Sequence variants of a nanobody modelled against a DUF4296 domain-containing protein

The target was a DUF4296 domain-containing protein from a Flavobacteriales bacterium.

Target sequence: MTAHSVRPFRMLAAVLALVVWVSCGGTDEPPPDILPRDRFTEVLLQAQLIEARMNHELVIEQRTDSPIEAYYEAMFKEQDVTREQFERTFRWYSERPERLKAVYEDVLTELSRRKEEVIHQDAP

Starting nanobody binder, numbered sequentially rather than by an antibody scheme: EVQLVESGGGLVQPGRSLTLSCAASGFTVSDYYNGWYRQAPGKQRELVAAIVGDDTGYADSVKGRFTISRDNAKNSIYLQMNSLRPEDTALYYCAARRLFFLFLYWGQGTQVTVSS

The predicted pose of the binder on its target:
Amino acid sequence: MTAHSVRPFRMLAAVLALVVWVSCGGTDEPPPDILPRDRFTEVLLQAQLIEARMNHELVIEQRTDSPIEAYYEAMFKEQDVTREQFERTFRWYSERPERLKAVYEDVLTELSRRKEEVIHQDAP
Amino acid sequence: EVQLVESGGGLVQPGRSLTLSCAASGFTVSDYYNGWYRQAPGKQRELVAAIVGDDTGYADSVKGRFTISRDNAKNSIYLQMNSLRPEDTALYYCAARRLFFLFLYWGQGTQVTVSS
Repeated sequence: MTAHSVRPFRMLAAVLALVVWVSCGGTDEPPPDILPRDRFTEVLLQAQLIEARMNHELVIEQRTDSPIEAYYEAMFKEQDVTREQFERTFRWYSERPERLKAVYEDVLTELSRRKEEVIHQDAP
Repeated sequence: EVQLVESGGGLVQPGRSLTLSCAASGFTVSDYYNGWYRQAPGKQRELVAAIVGDDTGYADSVKGRFTISRDNAKNSIYLQMNSLRPEDTALYYCAARRLFFLFLYWGQGTQVTVSS
């Protein structure tokens, strides 16, 4: 629910990036209980890969019973991140649209880079 | 407040058609993976149709008869159900998710009953 309260805000930035601290720089640092940006970016990228996998299974393989929760649980274990920690981090970024946008841009860039690697990975 | 409100259910004869509607508020449907699920008495809820972006997928039991669509201007998802059969009788739910664990929303369901 909380992630959606940020969406109607849009462009005014008045609520999130309001004038409170324009000169201090760095005053909007993430709290210590959320993921560092590079970790959040990686986990979000992995989440997008899971969603793409589910889409492929649905559309190409015509599968409607894919075990999405198990995919996420395995990914959280592999990344050494709890679901709760990722959710808090996502919520924090969702309240800061420009920061979240920058993370998504990084995710898309990295997905494009990995796709290019796979395409050229035609080992004998 | 996030809401999904289904409508369009009812009692119909076999072979007829129904259109289910799902009006969303509090979020933008085009940002989400959207699906229609159904649950018949004594059975588990099953995914019937899904739409994400321009891609769609259907359960084998409804393929060729049901069509999911999205109207971004109305922030709504639809399920066109043609050639209805008694085995399509179920409570139909609209759902939306962006990431499985963060934005999984359900409507309250609309009943579809197909019988003579």

All structures, and the effect of every substitution, were inferred from computational predictions rather than measured.

Step 1. R97Q/F100Y altered the binder's CDR3. R97 had grazed target I68, while F100 had rested against target I68, E69 and Y72 and made a backbone hydrogen bond to target E51. With these substitutions, the predicted association seemed to deteriorate, and the starting design remained the parent sequence. The variant could not be placed reliably, so contacts offered no explanation.

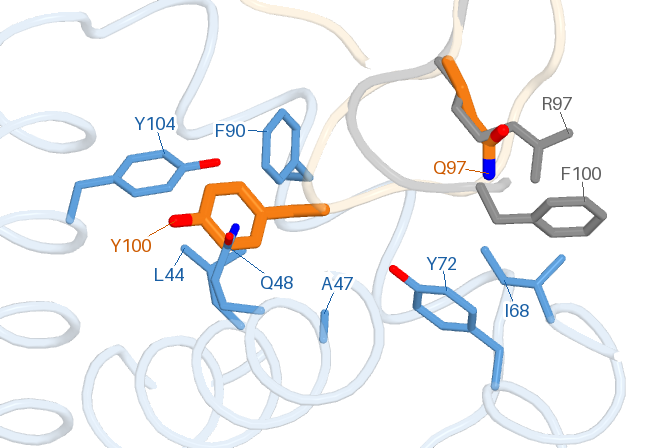
R97Q/F100Y laid onto the earlier pose, with old side chains gray, new ones orange and target residues, including I68, Y72 and F90, blue. Here and below, any dashes link polar atoms that lie close in one sampled model; the description keeps to bonds found in a majority of the models.

Step 2. D55G removed a CDR2 aspartate that had hydrogen-bonded to target N55. In the model, the variant engaged the target far more strongly than the parent sequence did, and it was carried forward. G55 only brushed target V59, but new backbone hydrogen bonds joined binder T56 to target Q62 and binder F100 to target Y72. A small, flexible glycine may have let CDR2 settle more favorably.

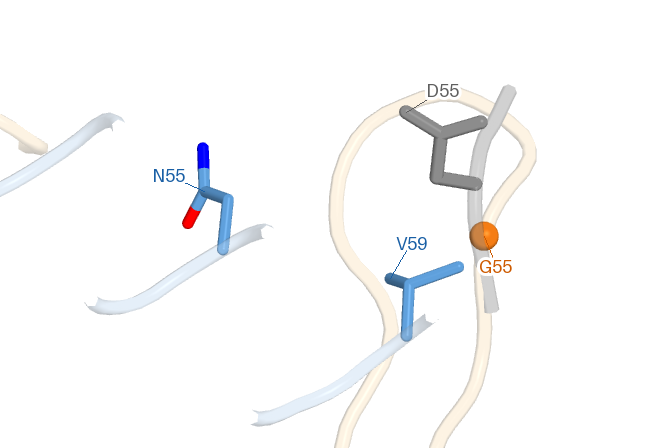
D55G beside target N55 and V59.

Step 3. G57S added a side chain where CDR2 had lightly touched target L58, Q62 and T64. By the model's reckoning, the variant was a weaker binder than the parent sequence, which was kept. S57 lay against target L58 and hydrogen-bonded to its backbone. Binder V52 moved from target N55 to L58 and V59, while binder Y33 and R97 lost their packing on target L58 and I68, respectively. Even a small side chain here apparently disturbed the surrounding fit.

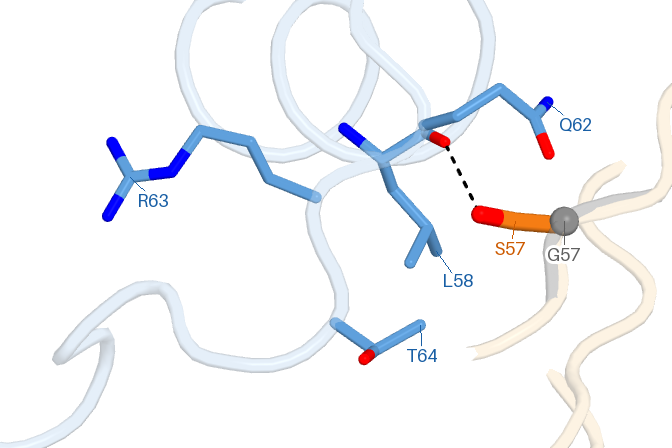
G57S near target L58, Q62, R63 and T64, with the old binder laid onto the new pose.

Step 4. Y58N/R97E/L99T spanned two loops. Binder Y58 had made a backbone hydrogen bond to target Q62, R97 had formed a salt bridge with target E51 and touched target I68, and L99 had grazed target E51 and Y72. Relative to the parent sequence, the set seemed to strongly disfavor modelled complex formation, and it was dropped. N58 kept the backbone bond and T99 met target F90, but E97 made no lasting contact. Reversing the charge beside target E51 was a plausible cause, though not isolated.

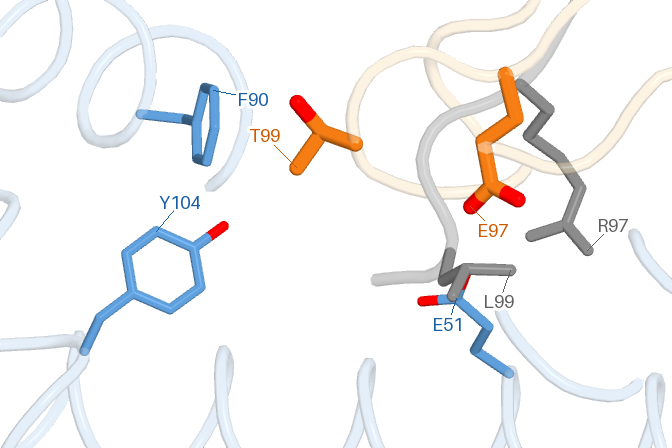
R97E and L99T near target E51, F90 and Y104, with the old binder laid onto the new pose.

Step 5. Y33I/F103G replaced two aromatics: Y33 in CDR1 had leaned on target L58, whereas F103 in CDR3 had no stable partner. The pair raised predicted affinity and entered the parent sequence. I33 only skimmed target E51 and G103 stayed unengaged. Binder V52 gained contact with target L58, and binder F100 gained packing on target A47 and E51 while losing its bond to target Y72. The benefit was probably indirect, with reduced bulk letting neighboring residues seat better.

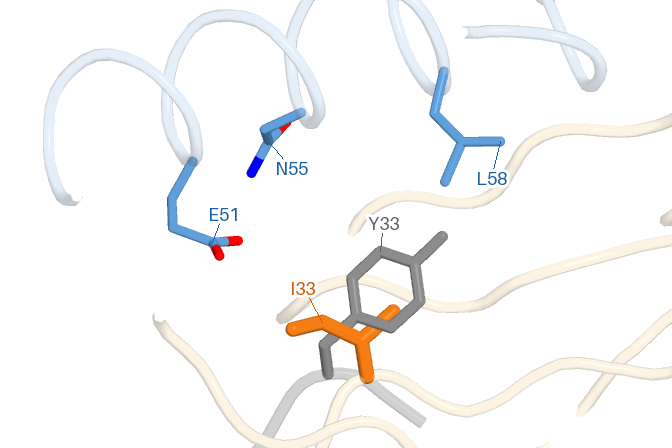
Y33I near target E51, N55 and L58.

Step 6. F101H/G103D changed CDR3, where F101 had lain against target I68, E69 and Y72 and G103 had no steady contact. With this pair, the predicted association seemed to improve, and both were retained. H101 met target F90, and binder L102 took up target I68, Y72 and R83. D103 formed a salt bridge with target R83, which may have outweighed its closeness to the like-charged target E87. The two contributions were not separated.

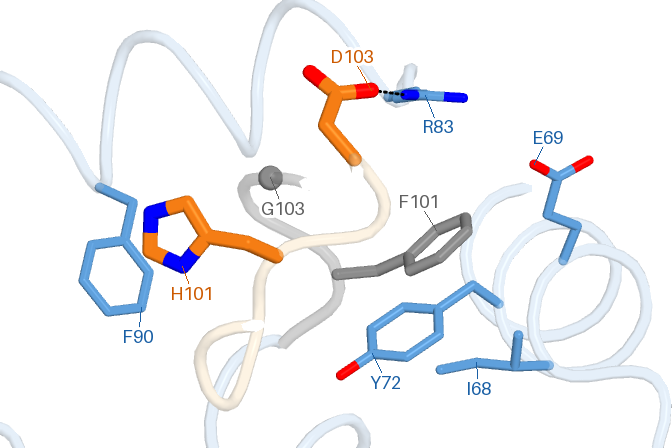
F101H/G103D with target I68, E69, Y72, R83 and F90.

Step 7. R98E/L99K/H101F replaced the unengaged R98, along with L99 and H101, which had touched target E51 and F90, respectively. The variant was predicted to engage the target more strongly than the parent sequence did, and took its place. E98 formed a salt bridge with target R91, and K99 hydrogen-bonded to target Q48 while staying against target E51. The restored F101 covered target E87, F90 and R91, and binder F100 gained target F86. Better charge matching and broader aromatic packing may both have helped.

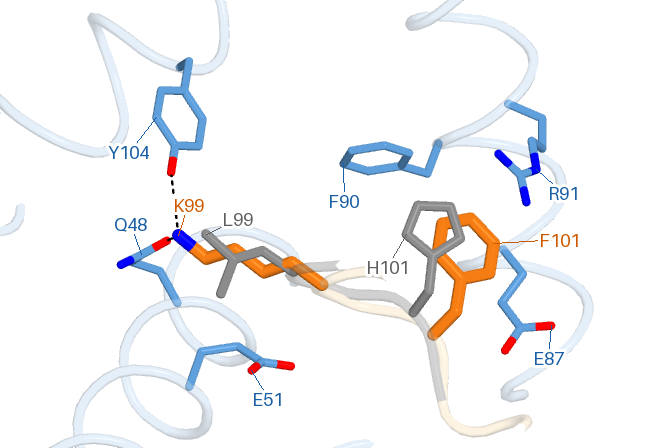
L99K and H101F with target Q48, E51, E87, F90 and R91.

Step 8. G57R put a long cationic side chain where glycine had brushed target L58 and Q62. By the model's reckoning, the variant was a far weaker binder than the parent sequence, and it was discarded. R57 pressed against both residues and hydrogen-bonded to the backbone of target R63. However, binder L47, A50 and T56 lost their respective contacts with target T64, L58 and Q62, suggesting that the added bulk wedged this region apart.

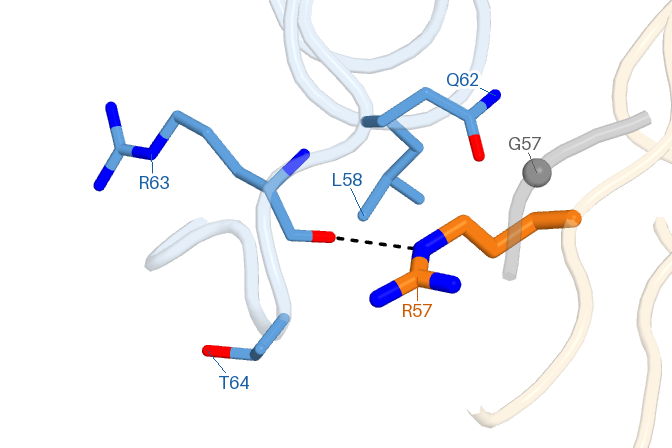
G57R beside target L58, Q62, R63 and T64.

Step 9. In A59H/R97Y/F100K, binder A59 had grazed target T64 and R97 had held target E51 and I68. F100 had been nestled among target L44, A47, Q48, E51, F86, F90 and Y104. The combination seemed to greatly disfavor complex formation in the model, so the parent sequence stood. In a shifted pose, H59 touched target T64, Y97 bonded to the backbone of target I68 and E69, and K100 retained only target F90. Lysine probably suited the largely hydrophobic pocket poorly, though losing the arginine could also account for the result.

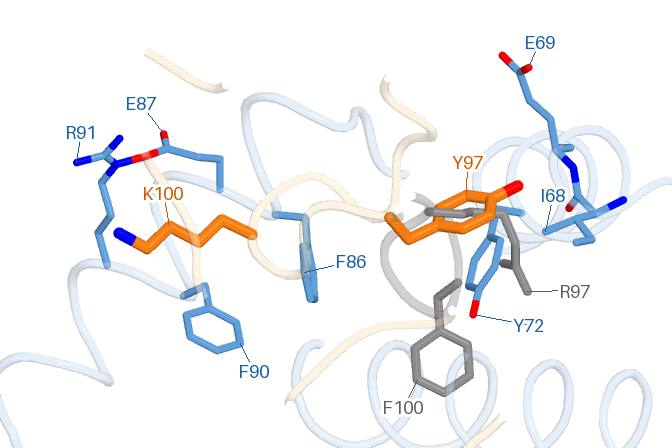
R97Y and F100K near target I68, E69, Y72 and F90, with the old binder laid onto the new pose.

Step 10. R97Y alone replaced the arginine that had paired with target E51 and rested on target I68. It sharply lowered predicted affinity and was not kept. Y97 hydrogen-bonded to target E51 and contacted target M54 and I68, but the pose moved, and binder E98 and K99 lost their links to target R91 and Q48. This substitution therefore sufficed for a large loss, suggesting that a neutral hydrogen bond could not replace the salt bridge.

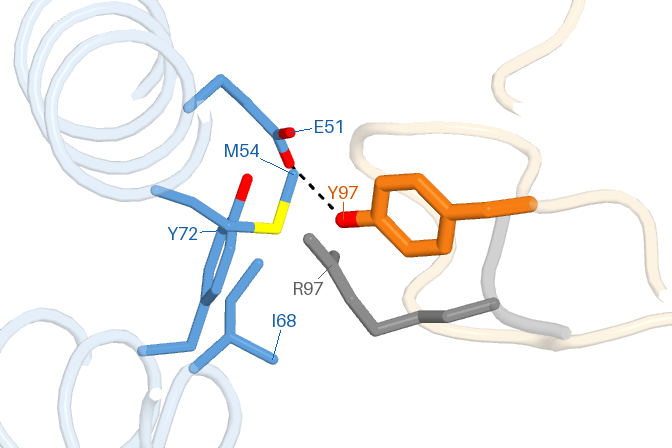
R97Y with target E51, M54, I68 and Y72.

Step 11. E98G removed the glutamate that had formed a salt bridge with target R91. With it, the predicted association seemed to deteriorate, and the parent sequence was retained. G98 had no stable partner, and binder F101 moved from target E87 and F90 to target E69 and Y72. The lost charge pair, perhaps together with added flexibility, likely loosened the placement of CDR3.

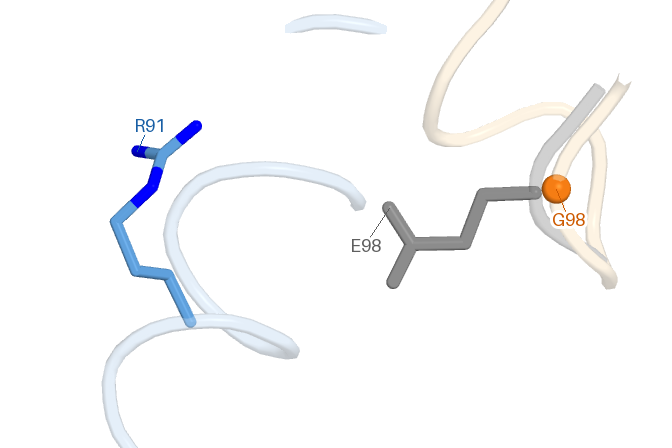
E98G beside target R91.

Step 12. G57I/L102K/D103P affected both CDR2 and CDR3. G57 had skimmed target L58 and Q62, L102 had lain against target I68, E69, Y72 and R83, and D103 had paired with target R83. The modelled variant engaged the target far less strongly than the parent sequence did and was dropped. No dependable pose emerged, so crowding at binder position 57, lost hydrophobic packing and removal of the salt bridge all remained conjectures.

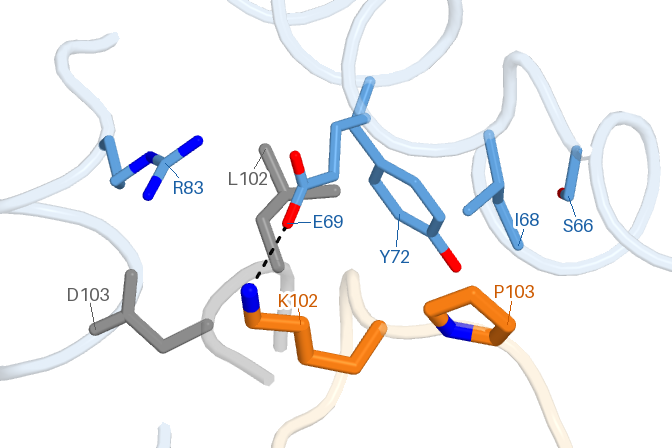
L102K and D103P with target I68, E69, Y72 and R83.

Step 13. D54G replaced a CDR2 aspartate that had no persistent contact with the target. By the model's reckoning, the variant was about as good a binder as the parent sequence, which stayed in place. G54 was likewise unengaged, consistent with a position that contributed little to the interface.

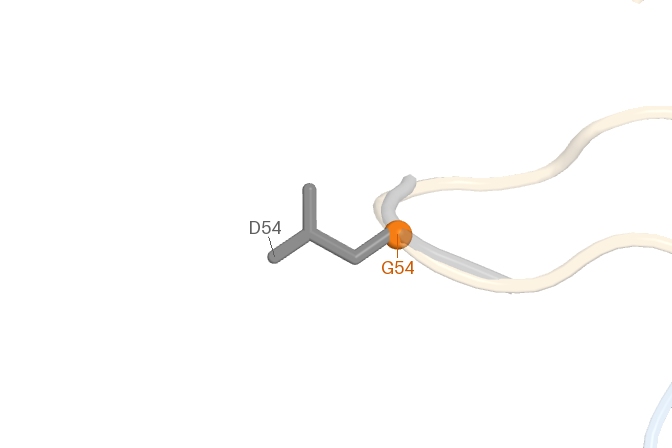
D54G, with no target residue close enough to be drawn.

Step 14. In G55D/E98P/K99R, binder G55 had brushed target V59, E98 had paired with target R91, and K99 had contacted target Q48 and E51. Relative to the parent sequence, the set seemed to disfavor predicted complex formation and was not adopted. D55 lay against target V59 and R99 preserved the lysine's contacts, but P98 had no partner. The lost salt bridge was a likely contributor, as in step 11, and so was the reversal of step 2.

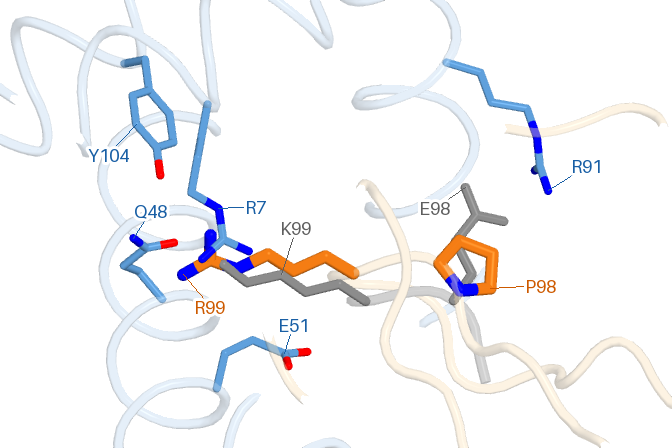
E98P and K99R with target Q48, E51, R91 and Y104.

Step 15. G55Y/G57F placed aromatic rings in CDR2, where G55 had lightly touched target V59, and G57 target L58 and Q62. The pair lowered predicted affinity and was set aside. Y55 rested on target V59, and F57 on target L58, Q62 and T64. However, binder A50 left target L58, and binder T56 and Y58 lost their backbone hydrogen bonds to target Q62. The rings probably held the loop's backbone away from the target.

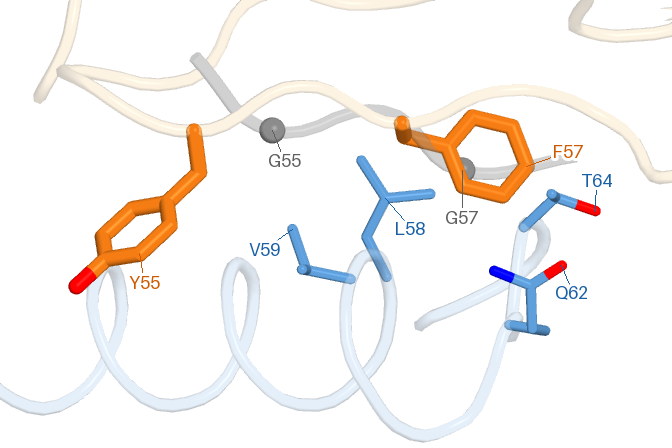
G55Y/G57F with target L58, V59, Q62 and T64.

Step 16. G53N/K99R replaced an unengaged CDR2 glycine and the lysine that had hydrogen-bonded to target Q48 and touched target E51. With this pair, the predicted association seemed to hold, and the parent sequence was left unchanged. N53 grazed target N55, while R99 stayed against target E51 without the bond to target Q48. Either long cationic residue thus appeared acceptable at binder position 99.

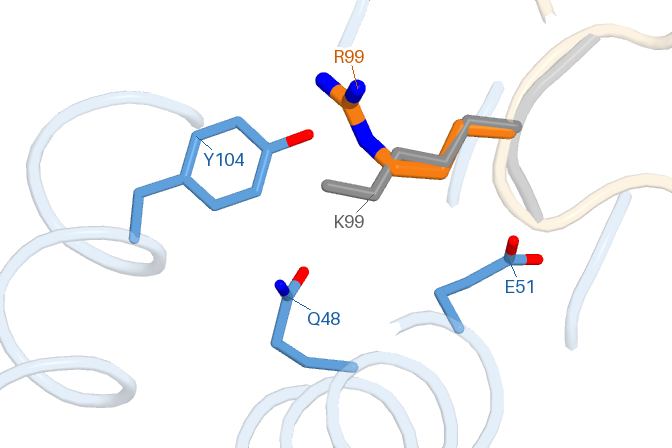
K99R with target Q48, E51 and Y104.

Step 17. In A50S/Y58A/R97Q, binder A50 had sat against target L58, binder Y58 had made a backbone bond to target Q62, and R97 had held target E51 and I68. The variant was predicted to engage the target far less strongly than the parent sequence did and was discarded. Its pose was too uncertain to assign contacts. Losing the arginine fitted the pattern of step 10, although the other substitutions may have contributed.

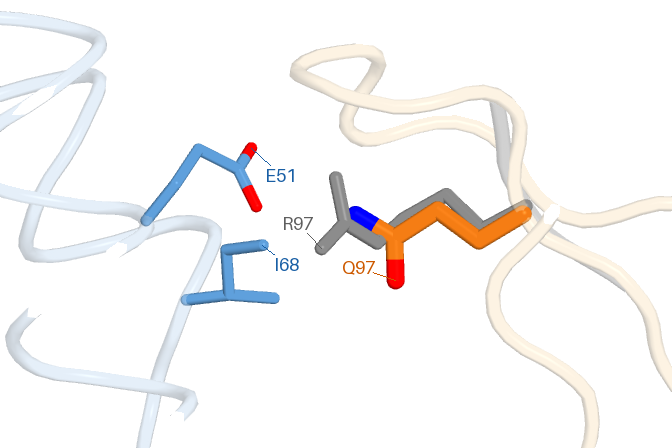
R97Q near target E51 and I68, with the variant laid onto the earlier pose.

Step 18. V52G/G57F redistributed bulk within CDR2, where V52 had skimmed target N55, L58 and V59, and G57 target L58 and Q62. By the model's reckoning, the variant was a much weaker binder than the parent sequence, which was kept. G52 made no steady contact, and F57 covered target L58, Q62 and T64. Binder A50, T56 and Y58 lost the same contacts as in step 15, again suggesting crowding by F57.

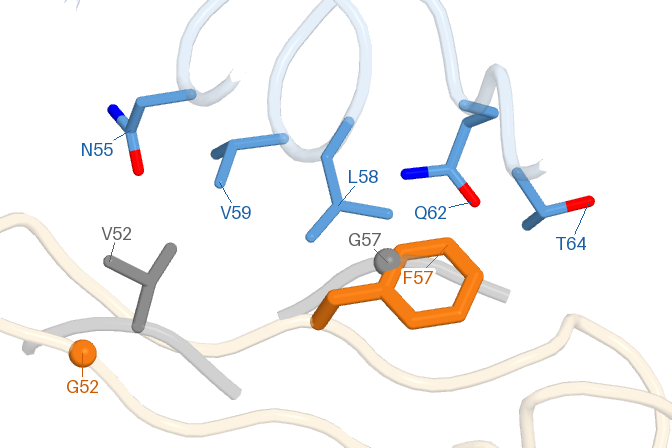
V52G/G57F with target N55, L58, V59, Q62 and T64.

Step 19. T56E/F100I replaced the threonine whose backbone had bonded to target Q62 and the phenylalanine that had filled the pocket around target L44, F86, F90 and Y104. Relative to the parent sequence, the pair seemed to strongly disfavor modelled complex formation and was dropped. E56 kept the backbone bond, but I100 reached only target L44, A47, Q48 and F86. The pose shifted, and binder E98 and K99 lost their links to target R91 and Q48. The smaller, branched isoleucine probably underfilled the pocket, though T56E could not be excluded as a cause.

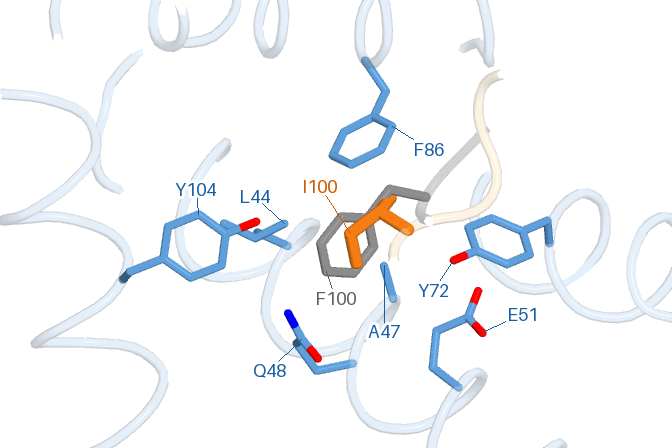
F100I with target L44, A47, Q48, E51, F86 and Y104.

The best design overall came from step 7 and differed from the start by Y33I/D55G/R98E/L99K/F103D. It was predicted to bind far better than the starting design, with a confidently modelled interface.

Final sequence: EVQLVESGGGLVQPGRSLTLSCAASGFTVSDYINGWYRQAPGKQRELVAAIVGDGTGYADSVKGRFTISRDNAKNSIYLQMNSLRPEDTALYYCAAREKFFLDLYWGQGTQVTVSS

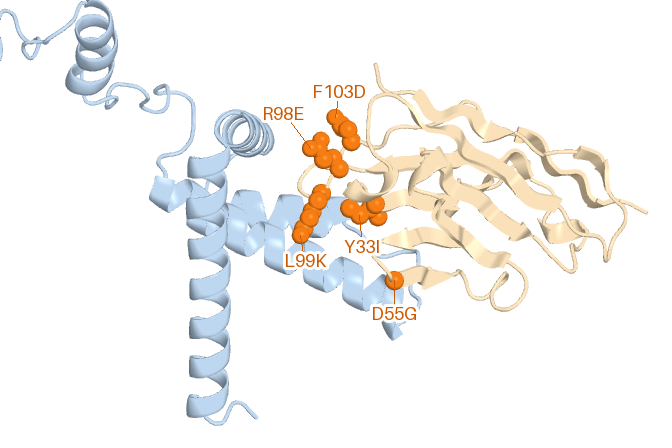
The final complex, with the target pale blue, the binder pale orange and side chains that differ from the start shown as orange spheres.

For this target, the predictions favored a CDR3 with a hydrophobic center flanked by matched charges. Binder F100 filled the pocket lined by target L44, A47, F86, F90 and Y104, binder F101 covered target E87, F90 and R91, and binder L102 lay against target I68, E69, Y72 and R83. Around them, the favored binder residues were arginine at 97 for target E51, an acid at 98 for target R91, lysine or arginine at 99 near target Q48 and E51, and an acid at 103 for target R83.

At a second patch, the predictions favored close backbone approach. Glycines at binder positions 55 and 57 accompanied backbone hydrogen bonds from binder T56 and Y58 to target Q62. Binder A50 rested on target L58, and framework residues L47 and K63 on target T64 and Q62, respectively.

The changes to avoid were adding a side chain at binder position 57, replacing R97 and removing the acid at 98. Replacing F100 was also consistently disfavored, although it was never tested alone. New local contacts did not improve predicted binding when they came at the cost of the backbone bonds to target Q62 or the CDR3 salt bridges.